Biochemist: The target is the crossover junction endodeoxyribonuclease RusA from Pseudomonas sp. RIT 411, and the binder is a nanobody. Both chains are numbered sequentially.
Target sequence: MTEILLPWPPSNNTYYRRVGAKTLISEKGRQYTRVVTQLCVVAKLARRDGRLQVVITACPPDRRQRDLDNMLKGLLDALTHGGAWIDDSQIDDLRIVRGPVTAGGTVSIQIEEISA
Starting nanobody: DVQLVESGGGLVQPGGSLRLSCAASESIFLKGDNAWYRQGPGEQRELVAVIMPNGSTQYADSVKGRFTISRDNAKNMVYLLMSNLRPEDTAVYYCNRLGQEPWGQGTQVTVSS

Co-folded model of the target and the binder:
Amino acid sequence: MTEILLPWPPSNNTYYRRVGAKTLISEKGRQYTRVVTQLCVVAKLARRDGRLQVVITACPPDRRQRDLDNMLKGLLDALTHGGAWIDDSQIDDLRIVRGPVTAGGTVSIQIEEISA
Amino acid sequence: DVQLVESGGGLVQPGGSLRLSCAASESIFLKGDNAWYRQGPGEQRELVAVIMPNGSTQYADSVKGRFTISRDNAKNMVYLLMSNLRPEDTAVYYCNRLGQEPWGQGTQVTVSS
């Protein structure tokens, strides 16, 4: 099992920007992806080619009401670009749970290979 | 705009210790994630240590067990305590919020006999 701790991600609406019919990564999304890439290097994540279980614990920065998945697509895209896995299609078991309020917010990512 | 001033660098022998300091102009800087980076001669800047808002820390493997990042919110300071220094730790050290720009001037650490 591999665990990595990340800063609170931008919401999907902030991570991406619509330009006509296209959806592009915003500047804030690129900045977050750079952070995730740096932290993946520090954690020495090795890309795996197997099937994955991924558990995300989202620890929000305050008690405001938030949909649990508001940042999920951007978060998974950043982790893919950062090298946590080869492609997010490898994820067969994805869980996101709400964690305790934490100053500044954080997300914990646990990655485990699934036995056949 | 937040101003960051790194200090505490110098020339030290292998095995020595230094404590780097990062002074922030506003306390809001220290409510987020804080990081130390370094850039050696001819190398790219690399992340060395991170302290998260909840106090959790993360370190590059090359410094794990030798370096300690800490924060003093009352003084608006972030620190990097470096122990058992090696020649490969020679670099300019920078503090910032994780992934943010721009960079300050940094503080030079030189580990040489």
């Amino acid at each position: 099992m591999t665990e990595i701790l990340l800063p609170w991600p931008p919401s999907n609406n902030t991570y991406y920007r619509r330009v006509g019919a296209k959806t592009l990564i915003s500047e804030k999304g690129r900045q977050y992806t750079r952070v995730v890439t740096q932290l993946c290097v520090v954690a020495k994540l090795a890309r795996r080619d197997g099937r994955l279980q991924v558990v995300i614990t989202a620890c929000p920065p305050d008690r405001r009401q938030r949909d649990l998945d508001n940042m999920l697509k951007g978060l998974l895209d950043a982790l893919t670009h950062g090298g946590a896995w080869i492609d997010d299609s490898q994820i067969d078991d994805l869980r996101i749970v709400r964690g305790p309020v934490t100053a500044g917010g954080t997300v914990s990512i646990q990655i485990e290979e699934i036995s056949a | 705009d937040v101003q960051l001033v790194e200090s505490g660098g110098g020339l030290v022998q292998p095995g020595g210790s230094l404590r780097l300091s990062c002074a922030a102009s506003e306390s809001i800087f220290l409510k987020g994630d804080n990081a130390w980076y370094r850039q050696g001669p001819g190398e790219q800047r690399e992340l060395v240590a991170v302290i998260m808002p909840n106090g959790s820390t993360q370190y590059a493997d090359s410094v794990k067990g030798r370096f300690t990042i800490s924060r003093d919110n009352a003084k608006n300071m972030v620190y990097l305590l470096m122990s058992n220094l090696r020649p490969e730790d020679t670099a300019v050290y920078y503090c910032n919020r994780l992934g943010q720009e721009p960079w300050g001037q940094g503080t030079q650490v030189t580990v040489s006999s």
The structures are computed models, and the effect of every edit is likewise inferred from a structure prediction model's confidence in the interface, not measured. When comparing with the starting design, our first reference, could you tell me if the variant with isoleucine in place of Pro53, in CDR2, has improved binding to the target?

Structural biologist: Yes, binding is predicted to have improved, so Ile53 joins the reference. Pro53 rests against the target's loop residue Gly104, and Ile53 does the same. The contacts therefore don't explain the gain, though a larger nonpolar side chain may suit this spot.

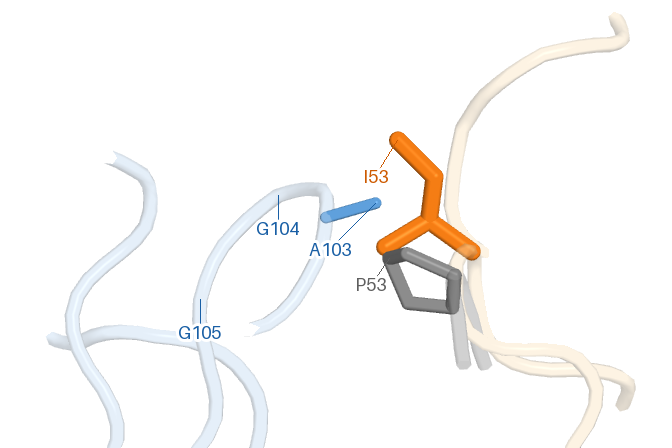
Isoleucine in place of Pro53, with the old side chain in gray, the new one in orange and target residues including Ala103 and Gly104 in blue. Dashes in these pictures mark polar contacts in a single prediction; the description keeps to bonds found in a majority of the models.

Biochemist: Two CDR2 edits come next: arginine in place of Asn54 and tryptophan in place of Tyr59. In which direction do they push binding?

Structural biologist: Sharply downward, by the prediction, and the reference stays as it was. There, Asn54 sits against the target's Thr102 and Tyr59 grazes its Val42. With both edits the model can't settle on how the partners meet, so no new contacts can be read. Arginine's bulk and charge may be awkward beside that loop, but the two edits can't be separated.

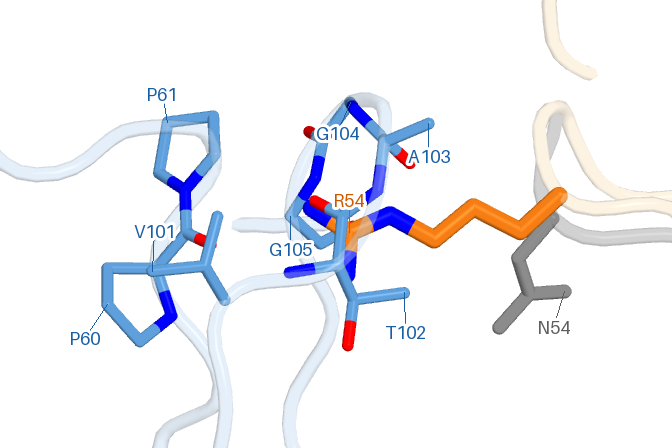
Arginine in place of Asn54, laid onto the earlier design's pose, near target residues Thr102, Ala103 and Gly104.

Biochemist: Could methionine in place of Tyr59, together with glutamine in place of Gly99 in CDR3, give the binder a tighter hold on the target?

Structural biologist: No, a looser hold is predicted, and neither edit is kept. Met59 grazes Val42 much as Tyr59 does. The visible change is at 99: the glycine's backbone hydrogen-bonds to the target's helix residue Arg34, whereas Gln99 only brushes Val35. The longer side chain may crowd that backbone contact.

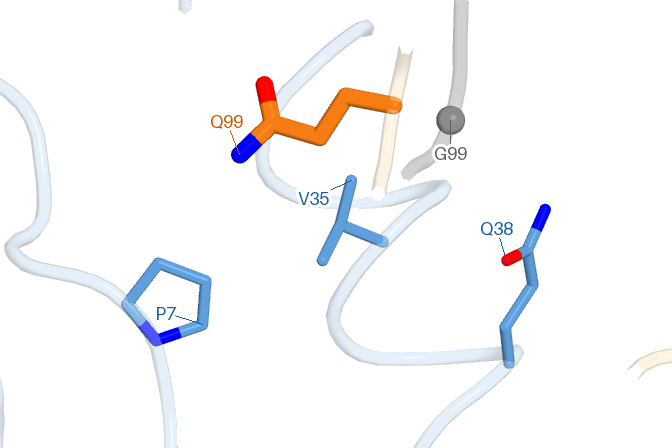
Glutamine in place of Gly99, near target residues Pro7, Val35 and Gln38.

Biochemist: Would glutamate in place of Tyr59, with valine in place of Gly99, disrupt binding to the target?

Structural biologist: Yes, binding is predicted to be disrupted, and the reference keeps Tyr59 and Gly99. The modelled interface becomes too uncertain to show what Glu59 or Val99 touches. One plausible factor is a negative charge placed near nonpolar Val42, but the pair doesn't reveal which edit does the harm.

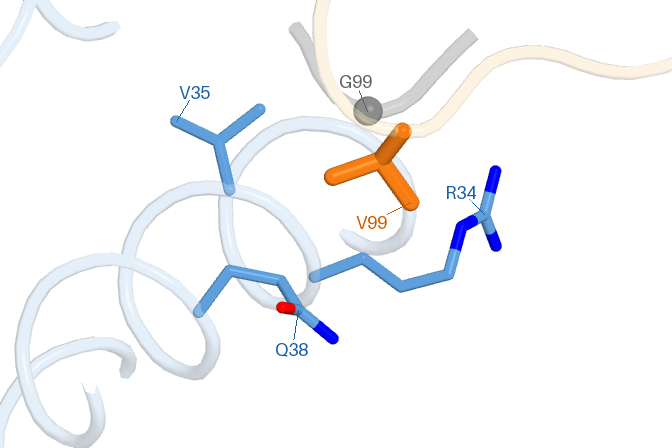
Valine in place of Gly99, near target residues Arg34, Val35 and Gln38.

Biochemist: What happens to binding in the variant with leucine in place of Asp33, in CDR1, and phenylalanine in place of Met52, in CDR2?

Structural biologist: It likely goes up, and both edits join the reference. Asp33 only skims the target's Pro7, while Leu33 rests firmly on it. Met52 covers Leu6 and Pro7, and Phe52 covers those plus Leu5. Nearby, Asn54 trades its contact with Thr102 for a hydrogen bond to it and now lies against Ala103. The salt bridge between the binder's Asp61 and the target's Lys44 drops out of this model, yet the prediction still improves. Swapping a charge for a nonpolar side chain beside Pro7 probably helps, but the pair shares the credit.

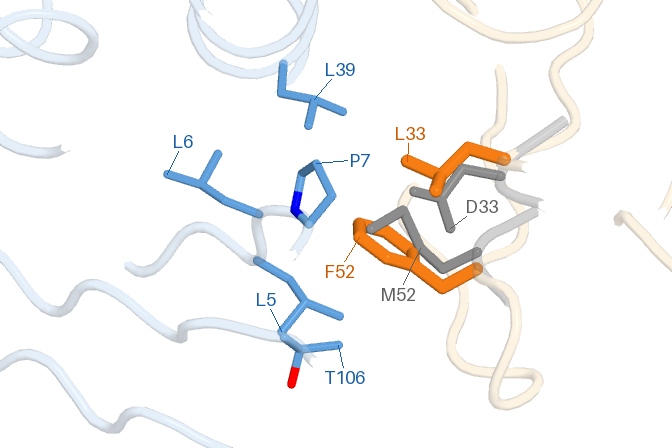
Phenylalanine in place of Met52 and leucine in place of Asp33, near target residues Leu5, Leu6 and Pro7.

Biochemist: Staying in CDR2, take isoleucine in place of Asn54 and tyrosine in place of Gln58. When comparing with the reference, has this variant improved binding?

Structural biologist: No, binding is predicted to have declined, and by a wide margin, so both edits are dropped. In the reference, Asn54 hydrogen-bonds to Thr102, and the side chain of Gln58 hydrogen-bonds to the backbone of the target's Leu5. The variant has no reliable modelled interface to compare. Isoleucine can't replace asparagine's hydrogen bond, which may be part of the problem.

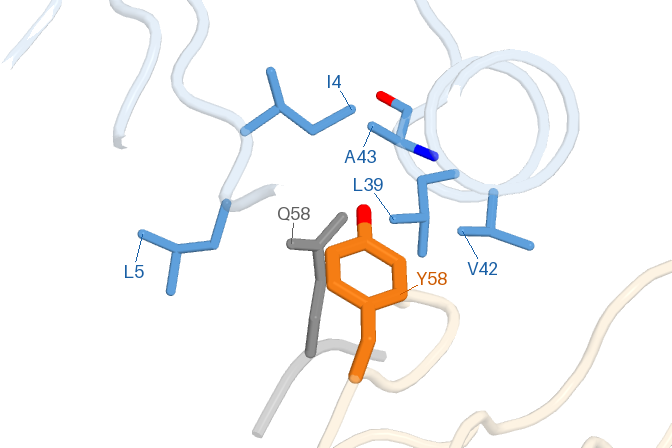
Tyrosine in place of Gln58, near target residues Leu5, Leu39 and Val42.

Biochemist: In which direction does the pair of methionine in place of Gln58 and serine in place of Leu98, in CDR3, push binding?

Structural biologist: A long way downward, according to the prediction, leaving the reference unchanged. Leu98 lies on Val35 and Leu39, nonpolar residues of the target's helix. Serine is small and polar, a likely poor substitute there. Methionine also can't make Gln58's side-chain hydrogen bond, and the model places neither new residue with confidence, so the blame stays shared.

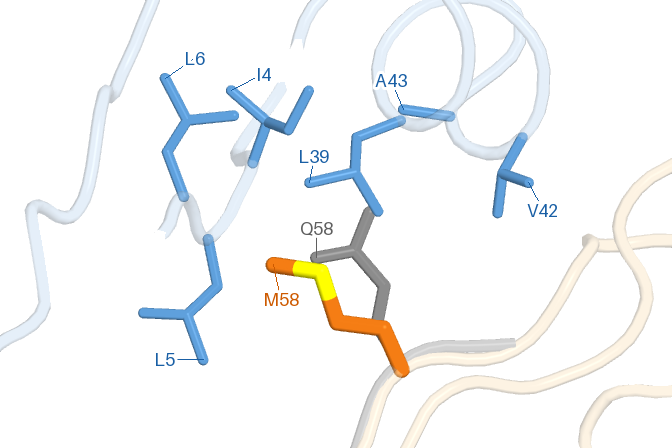
Methionine in place of Gln58, laid onto the earlier design's pose, near target residues Leu5, Leu39 and Val42.

Biochemist: Could isoleucine in place of Gln58, on its own, give the binder a tighter hold on the target?

Structural biologist: Yes, a tighter hold is predicted, and Ile58 enters the reference. The hydrogen bond to Leu5's backbone is gone, and Ile58 lightly touches Leu5, Leu39 and Val42 instead. All three are nonpolar, so a nonpolar side chain may be more at home among them, enough to outweigh the lost bond.

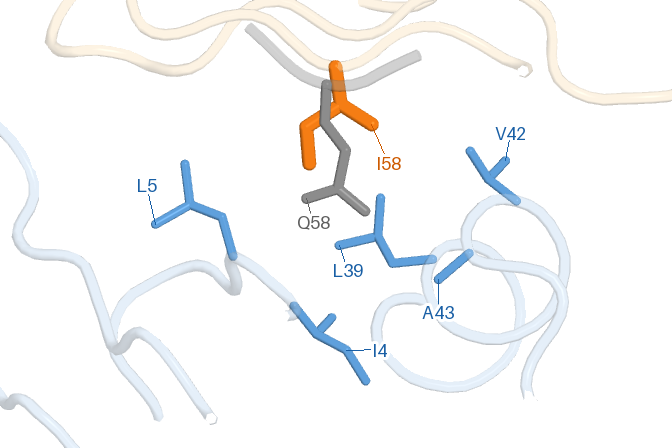
Isoleucine in place of Gln58, near target residues Leu5, Leu39 and Val42.

Biochemist: Would serine in place of Asn54, along with alanine in place of Gly99, disrupt binding to the target?

Structural biologist: Yes, the prediction is that binding is disrupted, and the reference holds on to Asn54 and Gly99. Asn54's hydrogen bond to Thr102 and its contact with Ala103 shrink to light touches from Ser54. At 99, alanine grazes Gln38 just as glycine does. The visible loss is thus at 54, where serine is probably too short, though the edits weren't tested apart.

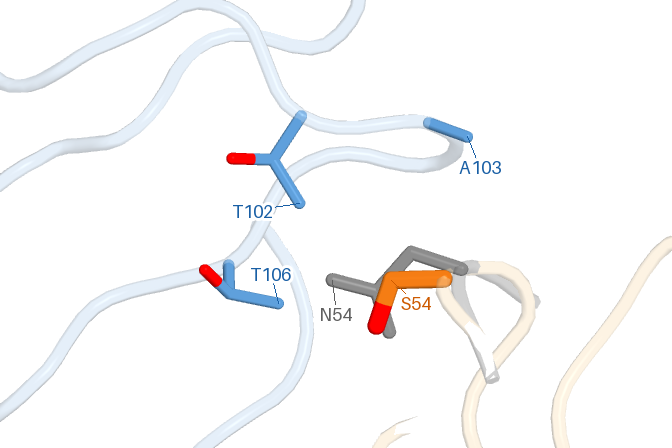
Serine in place of Asn54, near target residues Thr102 and Ala103.

Biochemist: What happens to binding in the variant with alanine in place of Gly99 and tryptophan in place of Gln100, both in CDR3?

Structural biologist: It likely goes up, and the reference takes both edits. Ala99 now settles against the target's Arg34 and Val35, where Gly99 merely skimmed Gln38. Gln100 has no steady partner, and Trp100 reaches Gln31 lightly. Their neighbor Leu98 also gains contact with Gln38. Extra nonpolar surface along this helix is a reasonable explanation, but the gain belongs to the pair.

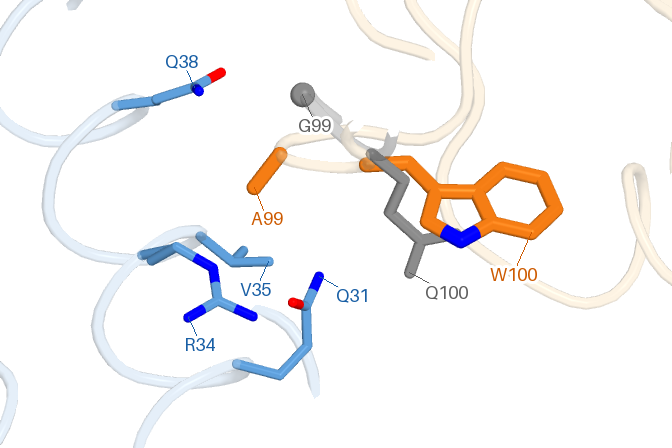
Alanine in place of Gly99 and tryptophan in place of Gln100, near target residues Gln31, Arg34 and Val35.

Biochemist: Now leucine in place of Asn54 and isoleucine in place of Leu98. When comparing with the reference, has binding improved?

Structural biologist: No, a steep decline is predicted, and neither edit is carried forward. The reference has Asn54 bonded to Thr102 and Leu98 lying across Val35, Gln38 and Leu39. The variant's interface can't be modelled with confidence. Leucine gives up asparagine's hydrogen bond, a likely cost. Whether isoleucine's different shape also hurts at 98 remains open.

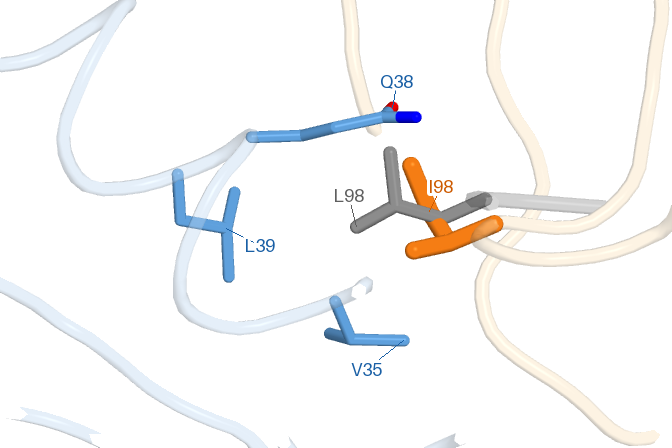
Isoleucine in place of Leu98, laid onto the earlier design's pose, near target residues Val35, Gln38 and Leu39.

Biochemist: In which direction do serine in place of Val50 and leucine in place of Ile53, both in CDR2, push binding?

Structural biologist: Downward, by the prediction, so the reference keeps Val50 and Ile53. The contacts hardly register the change: Ser50 skims Leu39 as Val50 does, and Leu53 still rests on Ala103 and Gly104. A polar serine facing nonpolar Leu39 could be unfavorable, but the contacts don't settle it.

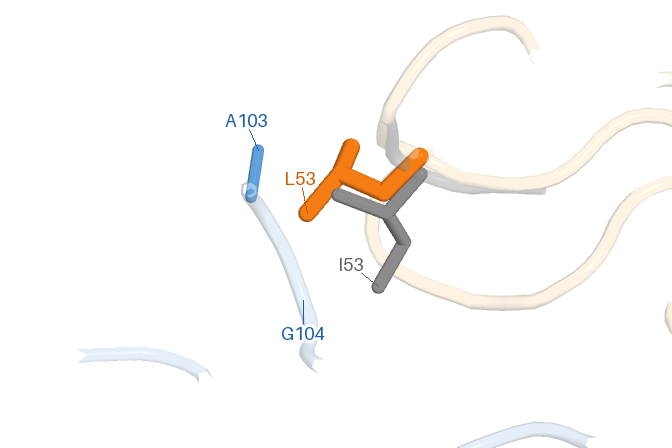
Leucine in place of Ile53, near target residues Ala103 and Gly104.

Biochemist: Could serine in place of Leu30 and asparagine in place of Gly32, both in CDR1, give the binder a tighter hold on the target?

Structural biologist: Yes, a tighter hold is predicted, and both edits join the reference. None of the four residues, old or new, has a steady contact with the target, so the contacts don't explain the gain. Any benefit would have to be indirect; perhaps polar residues simply suit a part of the loop that doesn't meet the target.

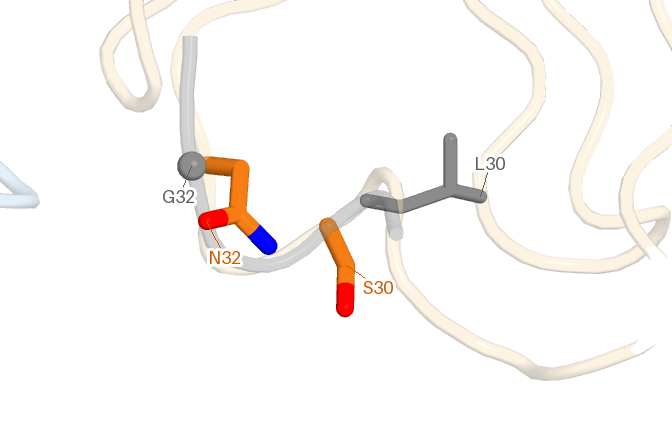
Serine in place of Leu30 and asparagine in place of Gly32, with no target residue close enough to be drawn.

Biochemist: Would glycine in place of Val50, with tyrosine in place of Phe52, disrupt binding to the target?

Structural biologist: Yes, severe disruption is predicted, and the reference stands. Phe52 covers Leu5, Leu6 and Pro7, while Val50 grazes Leu39. The variant yields no dependable interface. Glycine removes a nonpolar side chain and tyrosine adds a polar hydroxyl; either could matter.

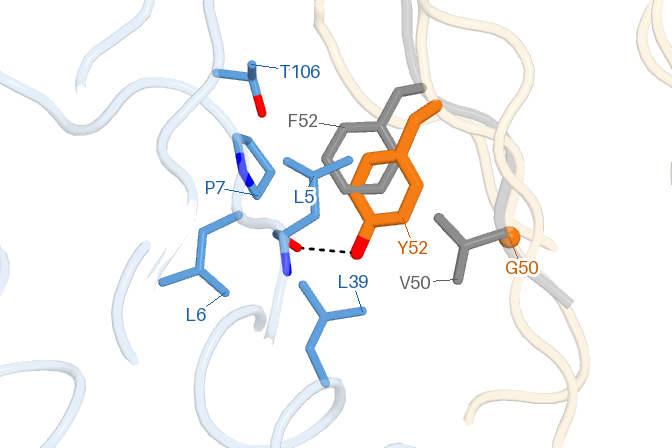
Tyrosine in place of Phe52 and glycine in place of Val50, near target residues Leu5, Leu6, Pro7 and Leu39.

Biochemist: What happens to binding when leucine in place of Phe52 is the only edit?

Structural biologist: It likely goes down, and by a lot, so Phe52 stays. This time a single edit is responsible. Leucine is nonpolar too, yet the model loses its confident placement against Leu5, Leu6 and Pro7. That suggests the breadth of the aromatic ring matters here, beyond nonpolar character alone.

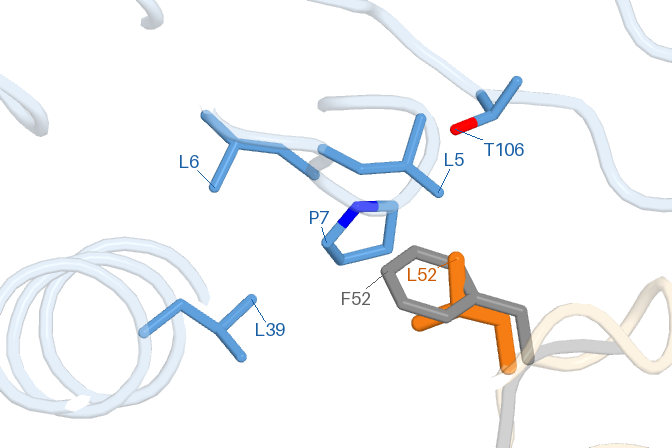
Leucine in place of Phe52, near target residues Leu5, Leu6 and Pro7.

Biochemist: Next, tyrosine in place of Phe52 again, now with lysine in place of Tyr59. When comparing with the reference, has binding improved?

Structural biologist: No, it is predicted to have declined badly, and both edits are left out. Tyr52 gains a side-chain hydrogen bond to Leu5's backbone and reaches Leu39, but its contact with Pro7 disappears. Lys59 grazes Val42, as Tyr59 does. The new bond evidently doesn't compensate in the prediction, perhaps because a polar hydroxyl and a lysine charge both enter a largely nonpolar area.

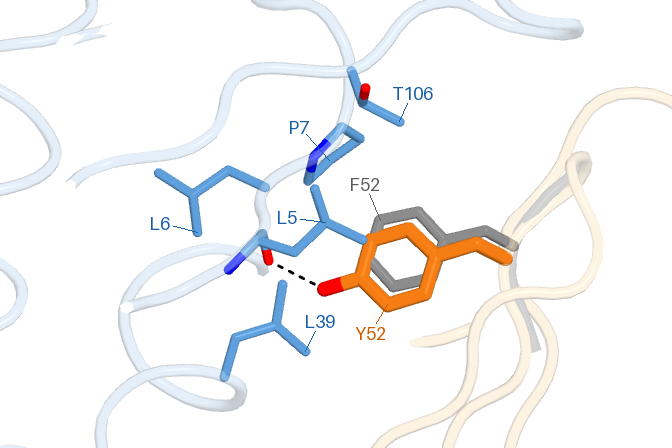
Tyrosine in place of Phe52, near target residues Leu5, Leu6, Pro7 and Leu39.

Biochemist: In which direction do leucine in place of Ile53 and histidine in place of Ala99 push binding?

Structural biologist: Downward, the prediction says, and the reference retains Ile53 and Ala99. Leu53 keeps Gly104 but loses Ala103. Ala99 has a backbone hydrogen bond to Gln31 and lies on Arg34 and Val35; His99 lies on Gln31 and Val35, without that bond or the Arg34 contact. Leu98 gains a backbone hydrogen bond to Gln38 but no longer rests on it. Histidine may be too bulky for this close approach, though Leu53 could contribute.

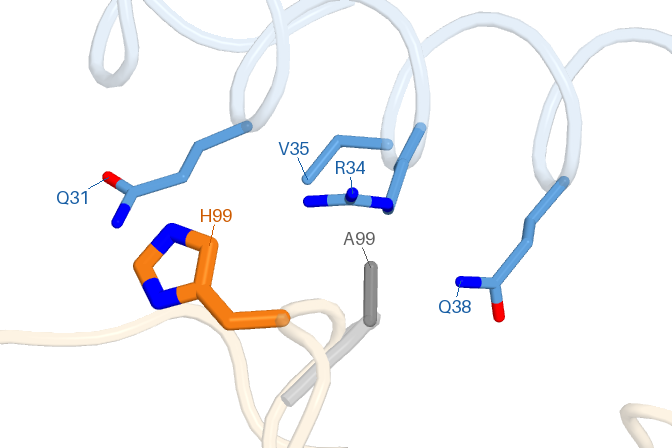
Histidine in place of Ala99, near target residues Gln31, Arg34 and Val35.

Biochemist: Could phenylalanine in place of Leu33, alone in CDR1, give the binder a tighter hold on the target?

Structural biologist: No, a much looser hold is predicted, and Leu33 remains. Phe33 still rests on Pro7, but the surroundings shift: Asn54 touches Thr102 without hydrogen-bonding to it and leaves Ala103, and Leu98 loses Gln38. The larger ring probably forces neighboring parts of the interface to adjust.

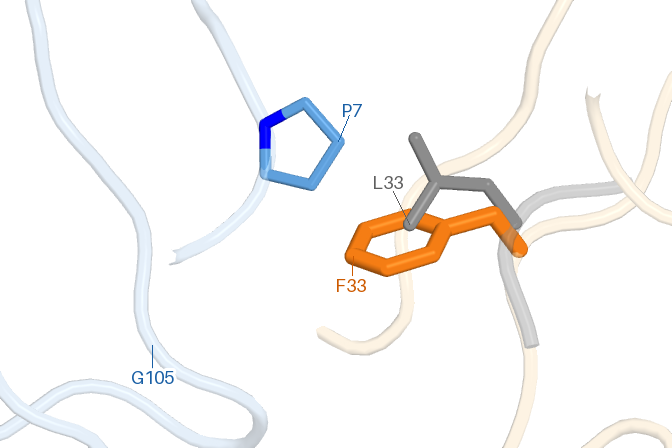
Phenylalanine in place of Leu33, near target residues Pro7 and Gly105.

Biochemist: Would serine in place of Asn54, with glycine in place of Ala99, disrupt binding to the target?

Structural biologist: Yes, binding is predicted to be disrupted, so neither edit is adopted. Asn54 hydrogen-bonds to Thr102, shares a backbone-to-backbone hydrogen bond with Ala103 and lies against it; Ser54 only brushes both. Gly99 likewise reduces Ala99's contacts to light touches on Gln31, Arg34, Val35 and Gln38. Both replacements are smaller, which fits the thinner contacts, but their separate costs are unknown.

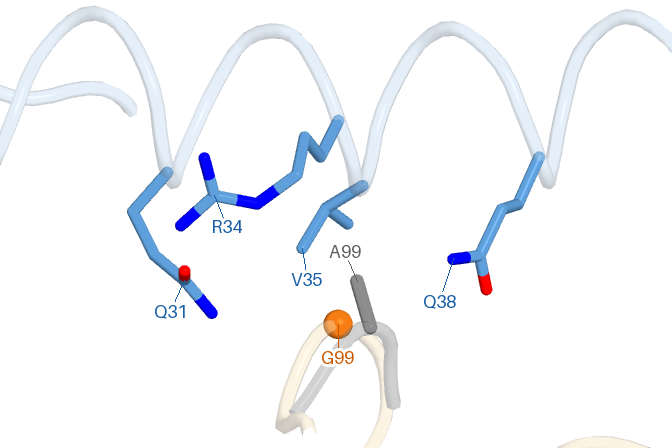
Glycine in place of Ala99, near target residues Gln31, Arg34, Val35 and Gln38.

Biochemist: Which design is the overall best, then?

Structural biologist: The last reference, predicted to be far better than the start. It carries Ser30, Asn32, Leu33, Phe52, Ile53, Ile58, Ala99 and Trp100.
Final nanobody: DVQLVESGGGLVQPGGSLRLSCAASESIFSKNLNAWYRQGPGEQRELVAVIFINGSTIYADSVKGRFTISRDNAKNMVYLLMSNLRPEDTAVYYCNRLAWEPWGQGTQVTVSS

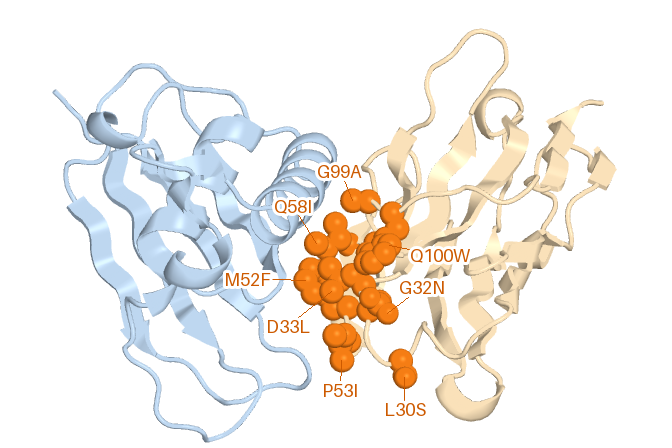
The whole final complex, with the target in pale blue, the binder in pale orange and the side chains that differ from the start as orange spheres.

Biochemist: What does this target want from a binder?

Structural biologist: The predictions favor a nonpolar center with a few well-placed polar contacts. Against the strand residues Leu5, Leu6 and Pro7, they favor phenylalanine at 52: leucine alone fares far worse, and tyrosine fails in both pairings. Beside it, leucine at 33 suits Pro7, while phenylalanine there is too much. Isoleucine at 58 does better than glutamine near Leu5, Leu39 and Val42.

Along the target's helix, leucine at 98 covers Val35, Gln38 and Leu39; serine and isoleucine both appear in failing pairs. Position 99 seems to want something small, with alanine favored alongside Trp100, which rests on Gln31. Larger residues at 99 fare worse, though always with a second edit.

At the loop, isoleucine at 53 is favored over proline beside Ala103 and Gly104, and leucine there never appears in an improved variant. Asparagine at 54 looks worth keeping for its hydrogen bonds to Thr102 and Ala103: arginine, isoleucine, leucine and serine all accompany declines, though never alone. The same caution applies to keeping Val50 and Tyr59.

The framework contributes too, through Tyr37 on Gln38, Leu47 on Gln38 and Val42, and Asp61 in a salt bridge with Lys44. None of these was varied, so their importance is inferred from contacts only. The main things to avoid are polar or charged groups facing the nonpolar center, and side chains that are too large at 33 or 99.